# A nanobody against arsenate reductase, mutation by mutation

The surface this nanobody covers is a patchwork of helix and loop, where exposed leucine, proline and phenylalanine lie among charged side chains and accessible backbone. It belongs to arsenate reductase from a BD1-7 clade bacterium.

Target sequence: MNILFICTHNRCRSIVAEAVGNHVRQLHERNDIHFASAGSEPEGQVFPGAIEHLGSHGINTDGLRSKSWDELEDFKADIVIPVCDKAAGEACPLFLAPALRIQWPLSDPSKIALDPASTQEQANAAFATLISTLTQRIETMIQIIDSTPDLQQLGERLQAVAD

Starting nanobody: QVQLAESGGGLVQAGGSLRLSCAASGRTDSIKNMGWFRQAPGKERDFVAGILLEEGKLYYADSVKGRFTITRDNYKNTLYLQMDSLKPEDTAVYYCKGVYDDERLYRLVEVWGQGTLVTVSS

The predicted pose of the binder on its target:
């Protein structure tokens, strides 16, 4: 089962989702589940706060990079999850068209981290909330995958995780 | 590392003007945003105005909109706060704050100047 998180720039939310996804599936010893991330307009650099906060939560950051969804054809995504409204409205490459599409909107902690009025503590809280939200959603996703052999039912149940 | 130094504080009469400067030194190309905060006696430090450098987007507290103007000289790595139509309520220590990317630590780091006193007399 191959799961692709999408955000337009692939610099913060989708990067954190990939890292949390692979962390949680490893804790459950699920070598049959893989997470990746990409964007339609990749920024080329991962947001530094994302690396810092993943590391401080004990989550491996090796190999995280901002990249185009055009590089992901060989990943053979079964499920595509846009995590921002802009990415949810984007037309994706034809090789992603067969994938099950689920929308998981996430708040963007990089906006808080870069706001000149924000404190370090506000930025820390925003990243902790993002990581906690994703951890809970991915824990639930793994359970749904195991109990839902029908792909139509799987899509409906996975969409409901974000509700 | 980034260091910030404020200057331009002083005593001014109500209705007057003052310009604060914040000079950045060190790894100034790593700075992501800069801004001004102020702290009146017995009060918390409040945001005044700031800039997100990559986008050039300016931010102002409601209490200073239309009276204060933030500008930057990229060649001098200096942030300015032009304060016009000053009121006694603007009396405070003004602090420059910067946030920079520490590539060795993979994090954003806050740095503050030492502050400059602005006193507005009636």

All structures and effects on binding here are computed, not measured. Numbering runs sequentially along each chain, without an antibody scheme. Mutations are always in the binder, and each variant is built on and compared with the best design so far, called the template.

## R107K

Is R107K a neutral change for binding?

Prediction: No, it's beneficial. In CDR3, lysine packs against the target's Glu52 just as arginine did, keeping a positive charge beside the acid. The binder's Lys97 also gains a hydrogen bond to the backbone of target Pro116, so the slimmer side chain may let the loop settle better. This variant becomes the template.

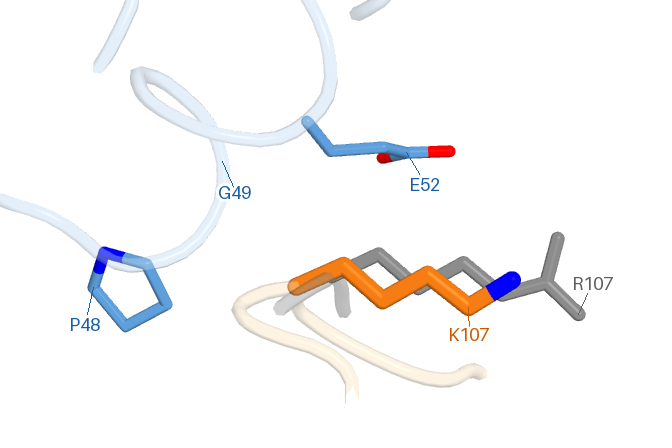
R107K near target Pro48, Gly49 and Glu52, with the old side chain in gray, the new one in orange and target residues in blue. Dashes in these pictures mark polar contacts in a single prediction; a bond that most other predictions lack is treated as absent in the text.

## L52S/L53I

Does L52S/L53I outperform the template?

Prediction: No, it performs on par. In CDR2, Leu52 rests on the target's Leu114, whereas serine only grazes Leu114 and Pro116. Neither residue at binder position 53 makes steady contact. A new salt bridge from the binder's Glu54 to target Arg11 may offset the lost packing. The template stays.

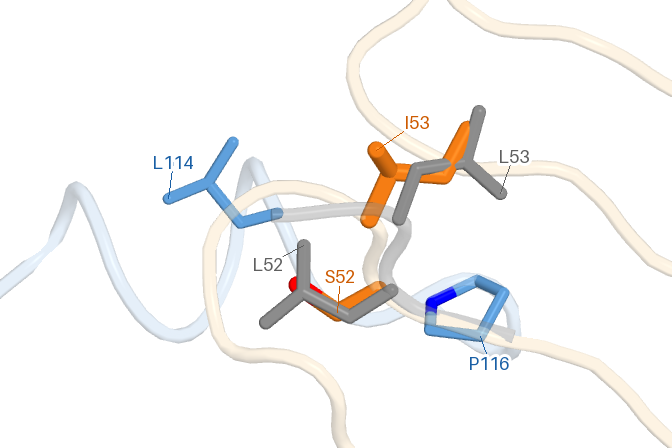
L52S/L53I with target Leu114 and Pro116.

## L52F/Y106M

Should L52F/Y106M be considered a downgrade?

Prediction: Yes, a large one, with no reliable binding pose. In the template, Leu52 lies against target Leu114, and Tyr106 in CDR3 against target Ile51. Phenylalanine may be too bulky for the first site, while methionine gives up the ring at the second. Either could be responsible.

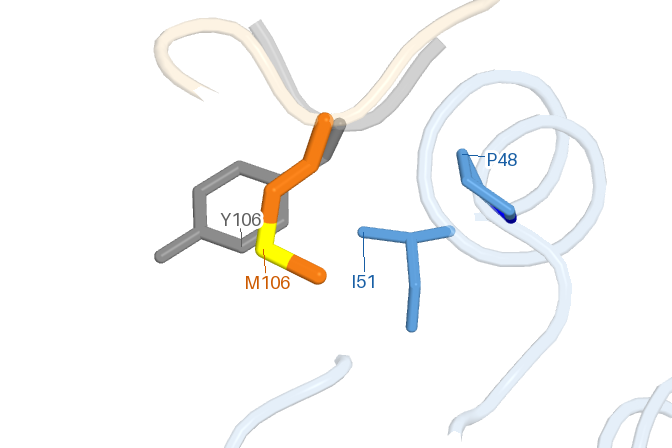
Y106M beside target Pro48 and Ile51.

## L108G

Is L108G neutral as far as binding goes?

Prediction: No, it's severely detrimental. Leu108 in CDR3 packs against the target's Phe47, Pro48 and Ala113, bridging stretches far apart in sequence. With glycine, no convincing complex forms. Removing the side chain probably empties a hydrophobic contact and loosens the loop as well.

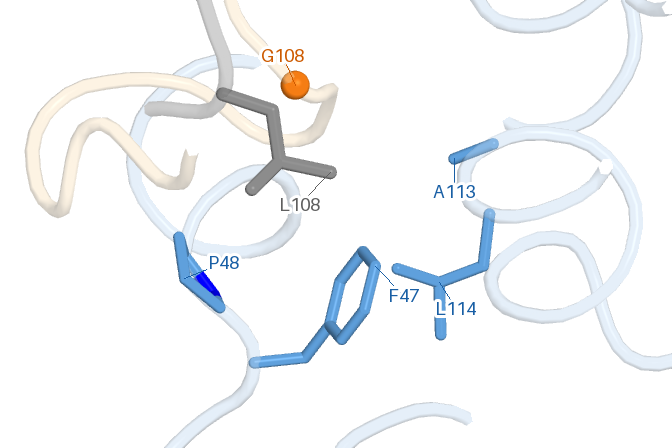
L108G laid onto the template's pose, with target Phe47, Pro48, Ala113 and Leu114.

## K32D/D101N/Y106H

Is it correct to say that K32D/D101N/Y106H beats the template?

Prediction: Incorrect; it falls far short, and its placement is uncertain. Lys32 in CDR1 packs on target Leu114, while the binder's Asp101 and Tyr106 meet target Pro48 and Ile51. Trading lysine's long carbon chain for a short acid seems a poor match for leucine, though the other mutations may share the blame.

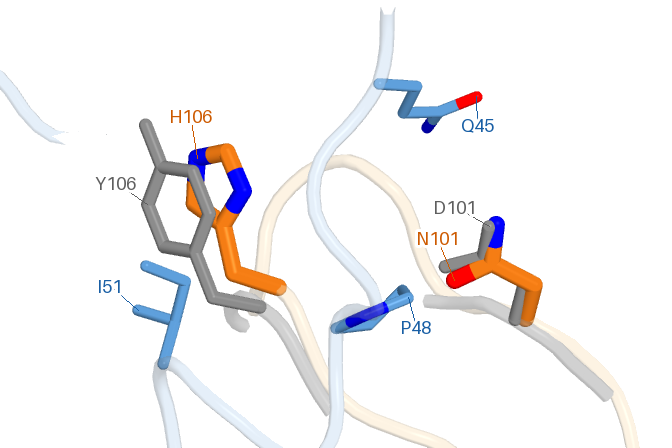
Y106H and D101N with target Gln45, Pro48 and Ile51.

## K32L/L52S/D101Y

Is K32L/L52S/D101Y a step down from the template?

Prediction: No, an upgrade. Tyr101 replaces an acid against target Pro48, and aromatic rings generally pack well on proline. Ser52 keeps contact with target Leu114, which Leu32 only brushes.

Other contacts shift too. The binder's Asn33 now packs on Leu114 and hydrogen-bonds to the backbone of target Ala113, its Glu54 pairs with target Arg11, and its Leu108 leaves Pro48. No mutation can claim the gain alone, and all three enter the template.

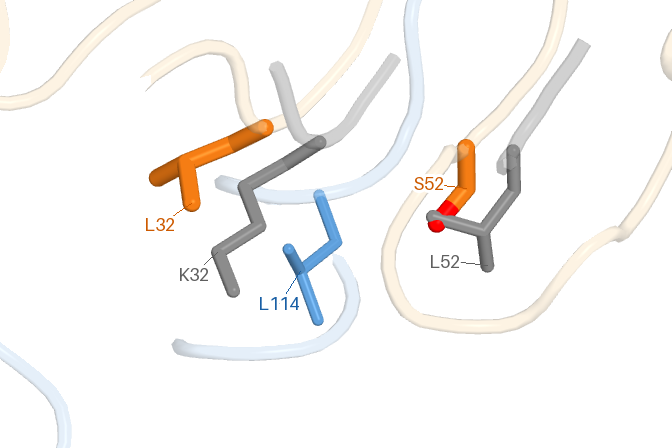
L52S and K32L around target Leu114.

## Y106S/K107V

Does Y106S/K107V leave binding unchanged?

Prediction: No, it's detrimental. Binder position 106 now only skims the target's Glu52, as either tyrosine or serine. Val107 still packs on that glutamate but lacks lysine's positive charge. Lost electrostatic attraction is a plausible cause, though serine could also alter the loop.

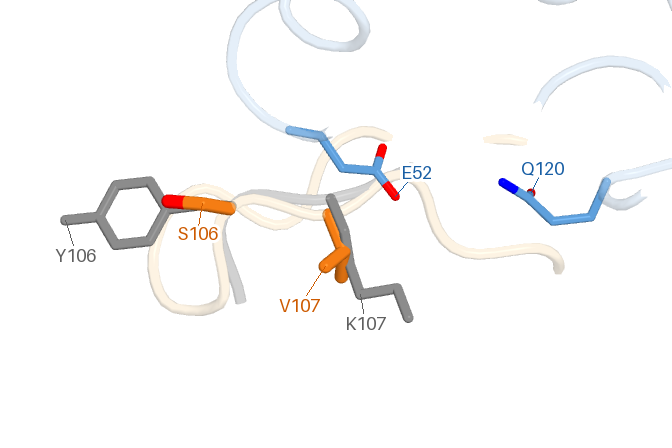
K107V and Y106S with target Glu52 and Gln120.

## L32D/N33T

Does L32D/N33T do better than the template?

Prediction: No, it does far worse and finds no dependable pose. Leu32 has little contact with target Leu114, but Asn33 hydrogen-bonds to the backbone of target Ala113 and Leu114 and packs on Leu114 and Pro116. Shorter, branched threonine probably cannot reproduce those bonds. Aspartate at 32 also features in an earlier large loss, so it remains a suspect.

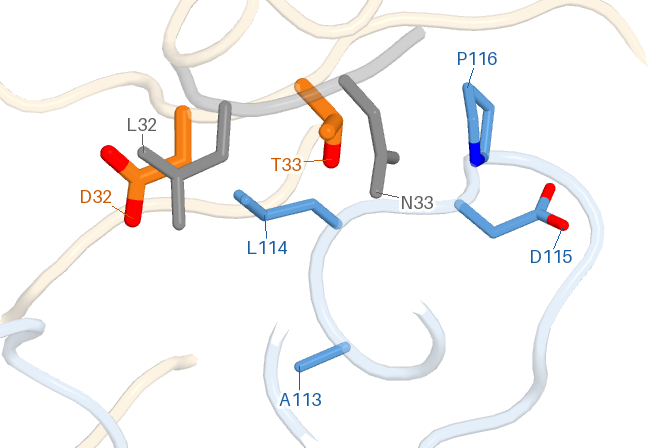
N33T and L32D beside target Ala113, Leu114, Asp115 and Pro116.

## G50Y

Should G50Y count as a downgrade?

Prediction: Yes, a steep one. Gly50 in CDR2 makes only glancing contact with target Pro116, yet tyrosine here leaves no credible docking arrangement. Glycine's value may be the room it leaves for the target's loop, which a large ring would fill.

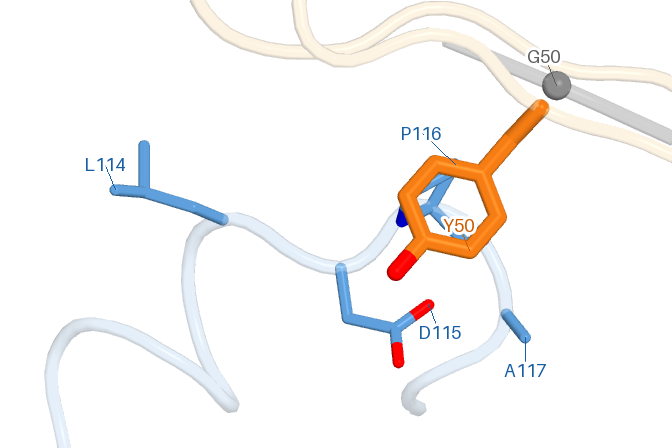
G50Y laid onto the template's pose, with target Leu114, Asp115, Pro116 and Ala117.

## N33E/Y59H/L108E

Is N33E/Y59H/L108E a neutral change?

Prediction: No, it's very harmful, and the pose becomes unreliable. Glutamate at 33 cannot donate asparagine's hydrogen bonds to the target backbone. Histidine shrinks the CDR2 ring that packs on target Asp115 and Pro116. Leu108, which now sits on target Gly49 and bonds through its backbone to Glu52 and Gln120, becomes an acid beside an acid. Any of these could cause the loss.

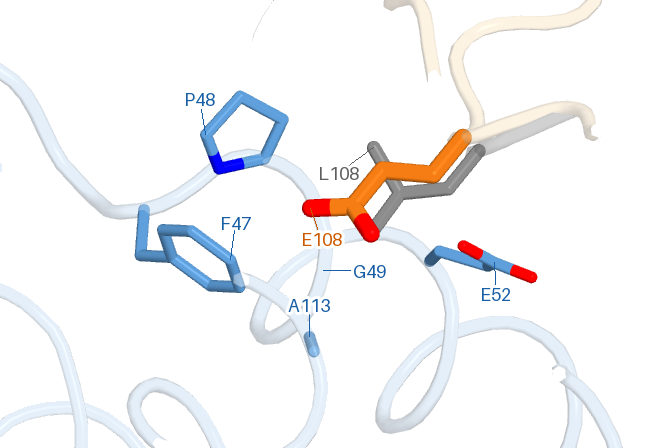
L108E laid onto the template's pose, with target Phe47, Pro48, Gly49, Glu52 and Ala113.

## G50S/S52Q

Is it fair to say that G50S/S52Q outperforms the template?

Prediction: No, it underperforms badly, with no well-defined complex. Both CDR2 residues grow, Gly50 beside target Pro116 and Ser52 against target Leu114. Even serine may crowd position 50, or glutamine may be too long and polar for 52.

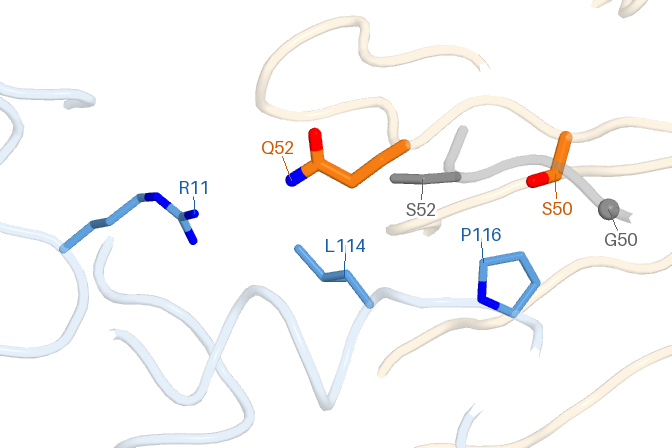
S52Q and G50S with target Arg11, Leu114 and Pro116.

## M34F/I51M/Y101N

Is M34F/I51M/Y101N a downgrade?

Prediction: Yes, it is. Binder positions 34 in CDR1 and 51 in CDR2 have only marginal contact with target Pro116, before and after. Asn101 still meets target Pro48 but offers less surface than tyrosine. The binder's Asn33 and Glu55 also stop packing on target Leu114, so the cost could come from the lost ring, from shifted loops or from both.

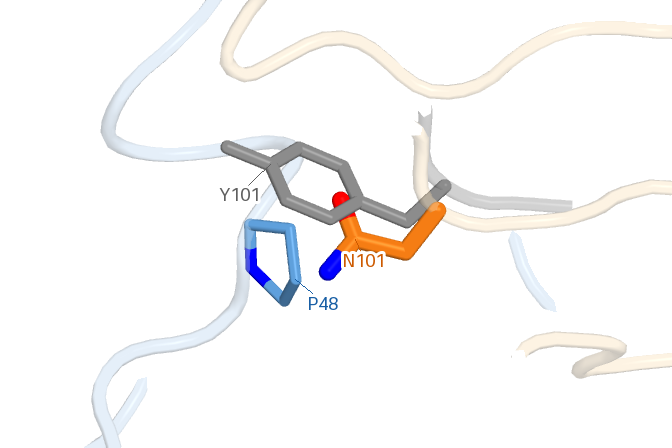
Y101N against target Pro48.

## N33W/K107H/E110N

Is N33W/K107H/E110N neutral for binding?

Prediction: No, it's strongly detrimental, and no trustworthy pose emerges. Tryptophan puts a bulky ring where Asn33 bonds to the backbone of target Ala113 and Leu114. Histidine largely removes the positive charge beside target Glu52, and asparagine shortens the CDR3 side chain resting on target Gln120. Crowding at 33 is plausible, but is not tested separately.

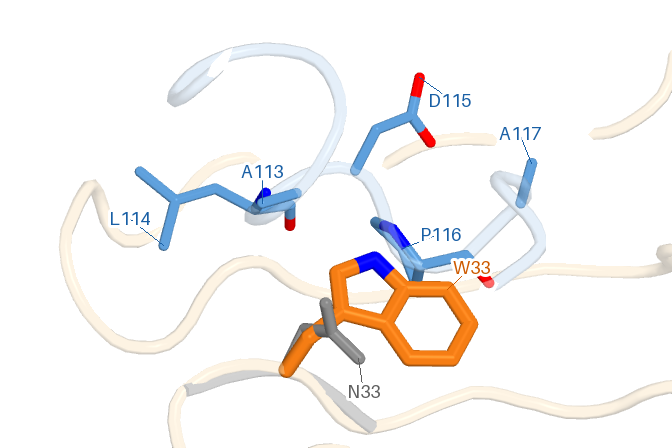
N33W laid onto the template's pose, with target Ala113, Leu114, Asp115, Pro116 and Ala117.

## E54S/Y106Q

Does E54S/Y106Q outperform the template?

Prediction: Yes, it does. Ser54 gives up glutamate's salt bridge to target Arg11 and most of its packing on Leu114. Gln106, like tyrosine, hardly reaches target Glu52. These contacts don't explain the gain, but they suggest the salt bridge is dispensable. Both mutations join the template.

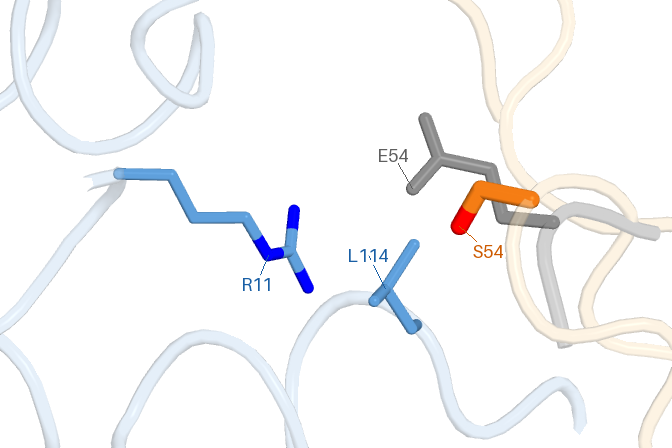
E54S with target Arg11 and Leu114.

## G50W/S52F

Should G50W/S52F be seen as a step down?

Prediction: Yes, a big one, leaving no convincing pose. Large aromatics replace Gly50 near target Pro116 and Ser52 on target Leu114. Hydrophobic rings might seem to suit these partners, but there is probably too little space, in keeping with the earlier variants carrying rings at either position.

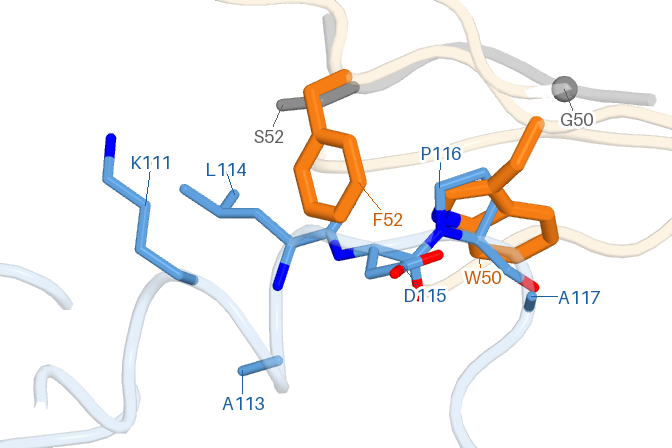
S52F and G50W laid onto the template's pose, with target Lys111, Ala113, Leu114, Asp115, Pro116 and Ala117.

## Y101F/V109T

Is Y101F/V109T a neutral change?

Prediction: Yes, essentially neutral. Phe101 packs on target Pro48 as tyrosine does, suggesting that the hydroxyl adds little. In CDR3, Val109 has no steady contact, and threonine only brushes target Gln120. The template stays.

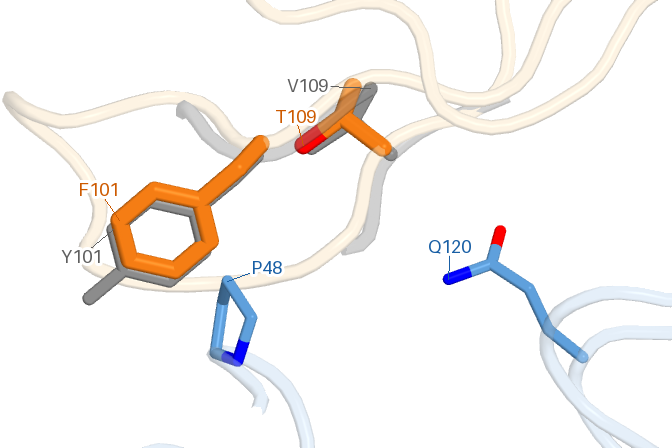
Y101F/V109T with target Pro48 and Gln120.

## The final design

The best design carries K32L/L52S/E54S/D101Y/Y106Q/R107K. It is predicted to bind far better than the starting nanobody, with a confidently modelled interface.

Final sequence: QVQLAESGGGLVQAGGSLRLSCAASGRTDSILNMGWFRQAPGKERDFVAGISLSEGKLYYADSVKGRFTITRDNYKNTLYLQMDSLKPEDTAVYYCKGVYYDERLQKLVEVWGQGTLVTVSS

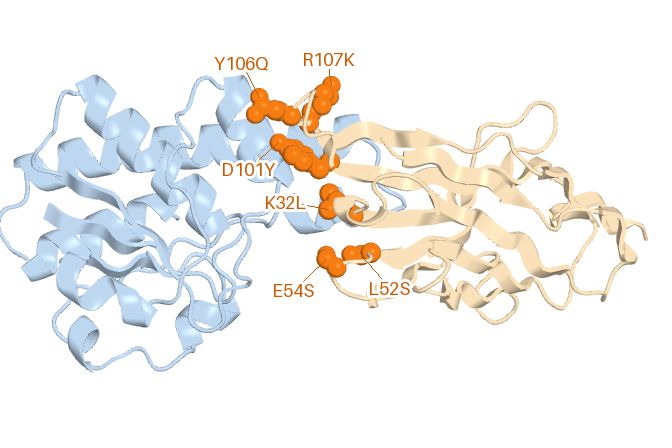
The final complex, with the target in pale blue, the binder in pale orange and side chains that differ from the start as orange spheres.

## What this target wants

The predictions favor a close fit around the target's stretch from Ala113 to Ser118. The binder's Asn33 and Lys97 hydrogen-bond to its backbone, while framework Phe47 and CDR2 Tyr59 pack around Pro116. Every variant replacing Asn33 fares far worse, though each has other mutations too. Nearby, the preference is for glycine at binder position 50 and serine or leucine at 52, with Glu55 pairing with target Lys111.

On the neighboring patch, the predictions favor Leu108 against target Phe47 and Gly49, and lysine at 107 beside target Glu52. The best design also sets Leu32 on the target's Phe47 and an aromatic ring at 101 on Pro48. It does without an acid at 54 or a ring at 106.

The clearest things to avoid, each tested alone, are a bulky ring at binder position 50 and removal of the Leu108 side chain. Combined mutations also argue against aspartate at 32, phenylalanine or glutamine at 52, asparagine at 101 and loss of the positive charge at 107.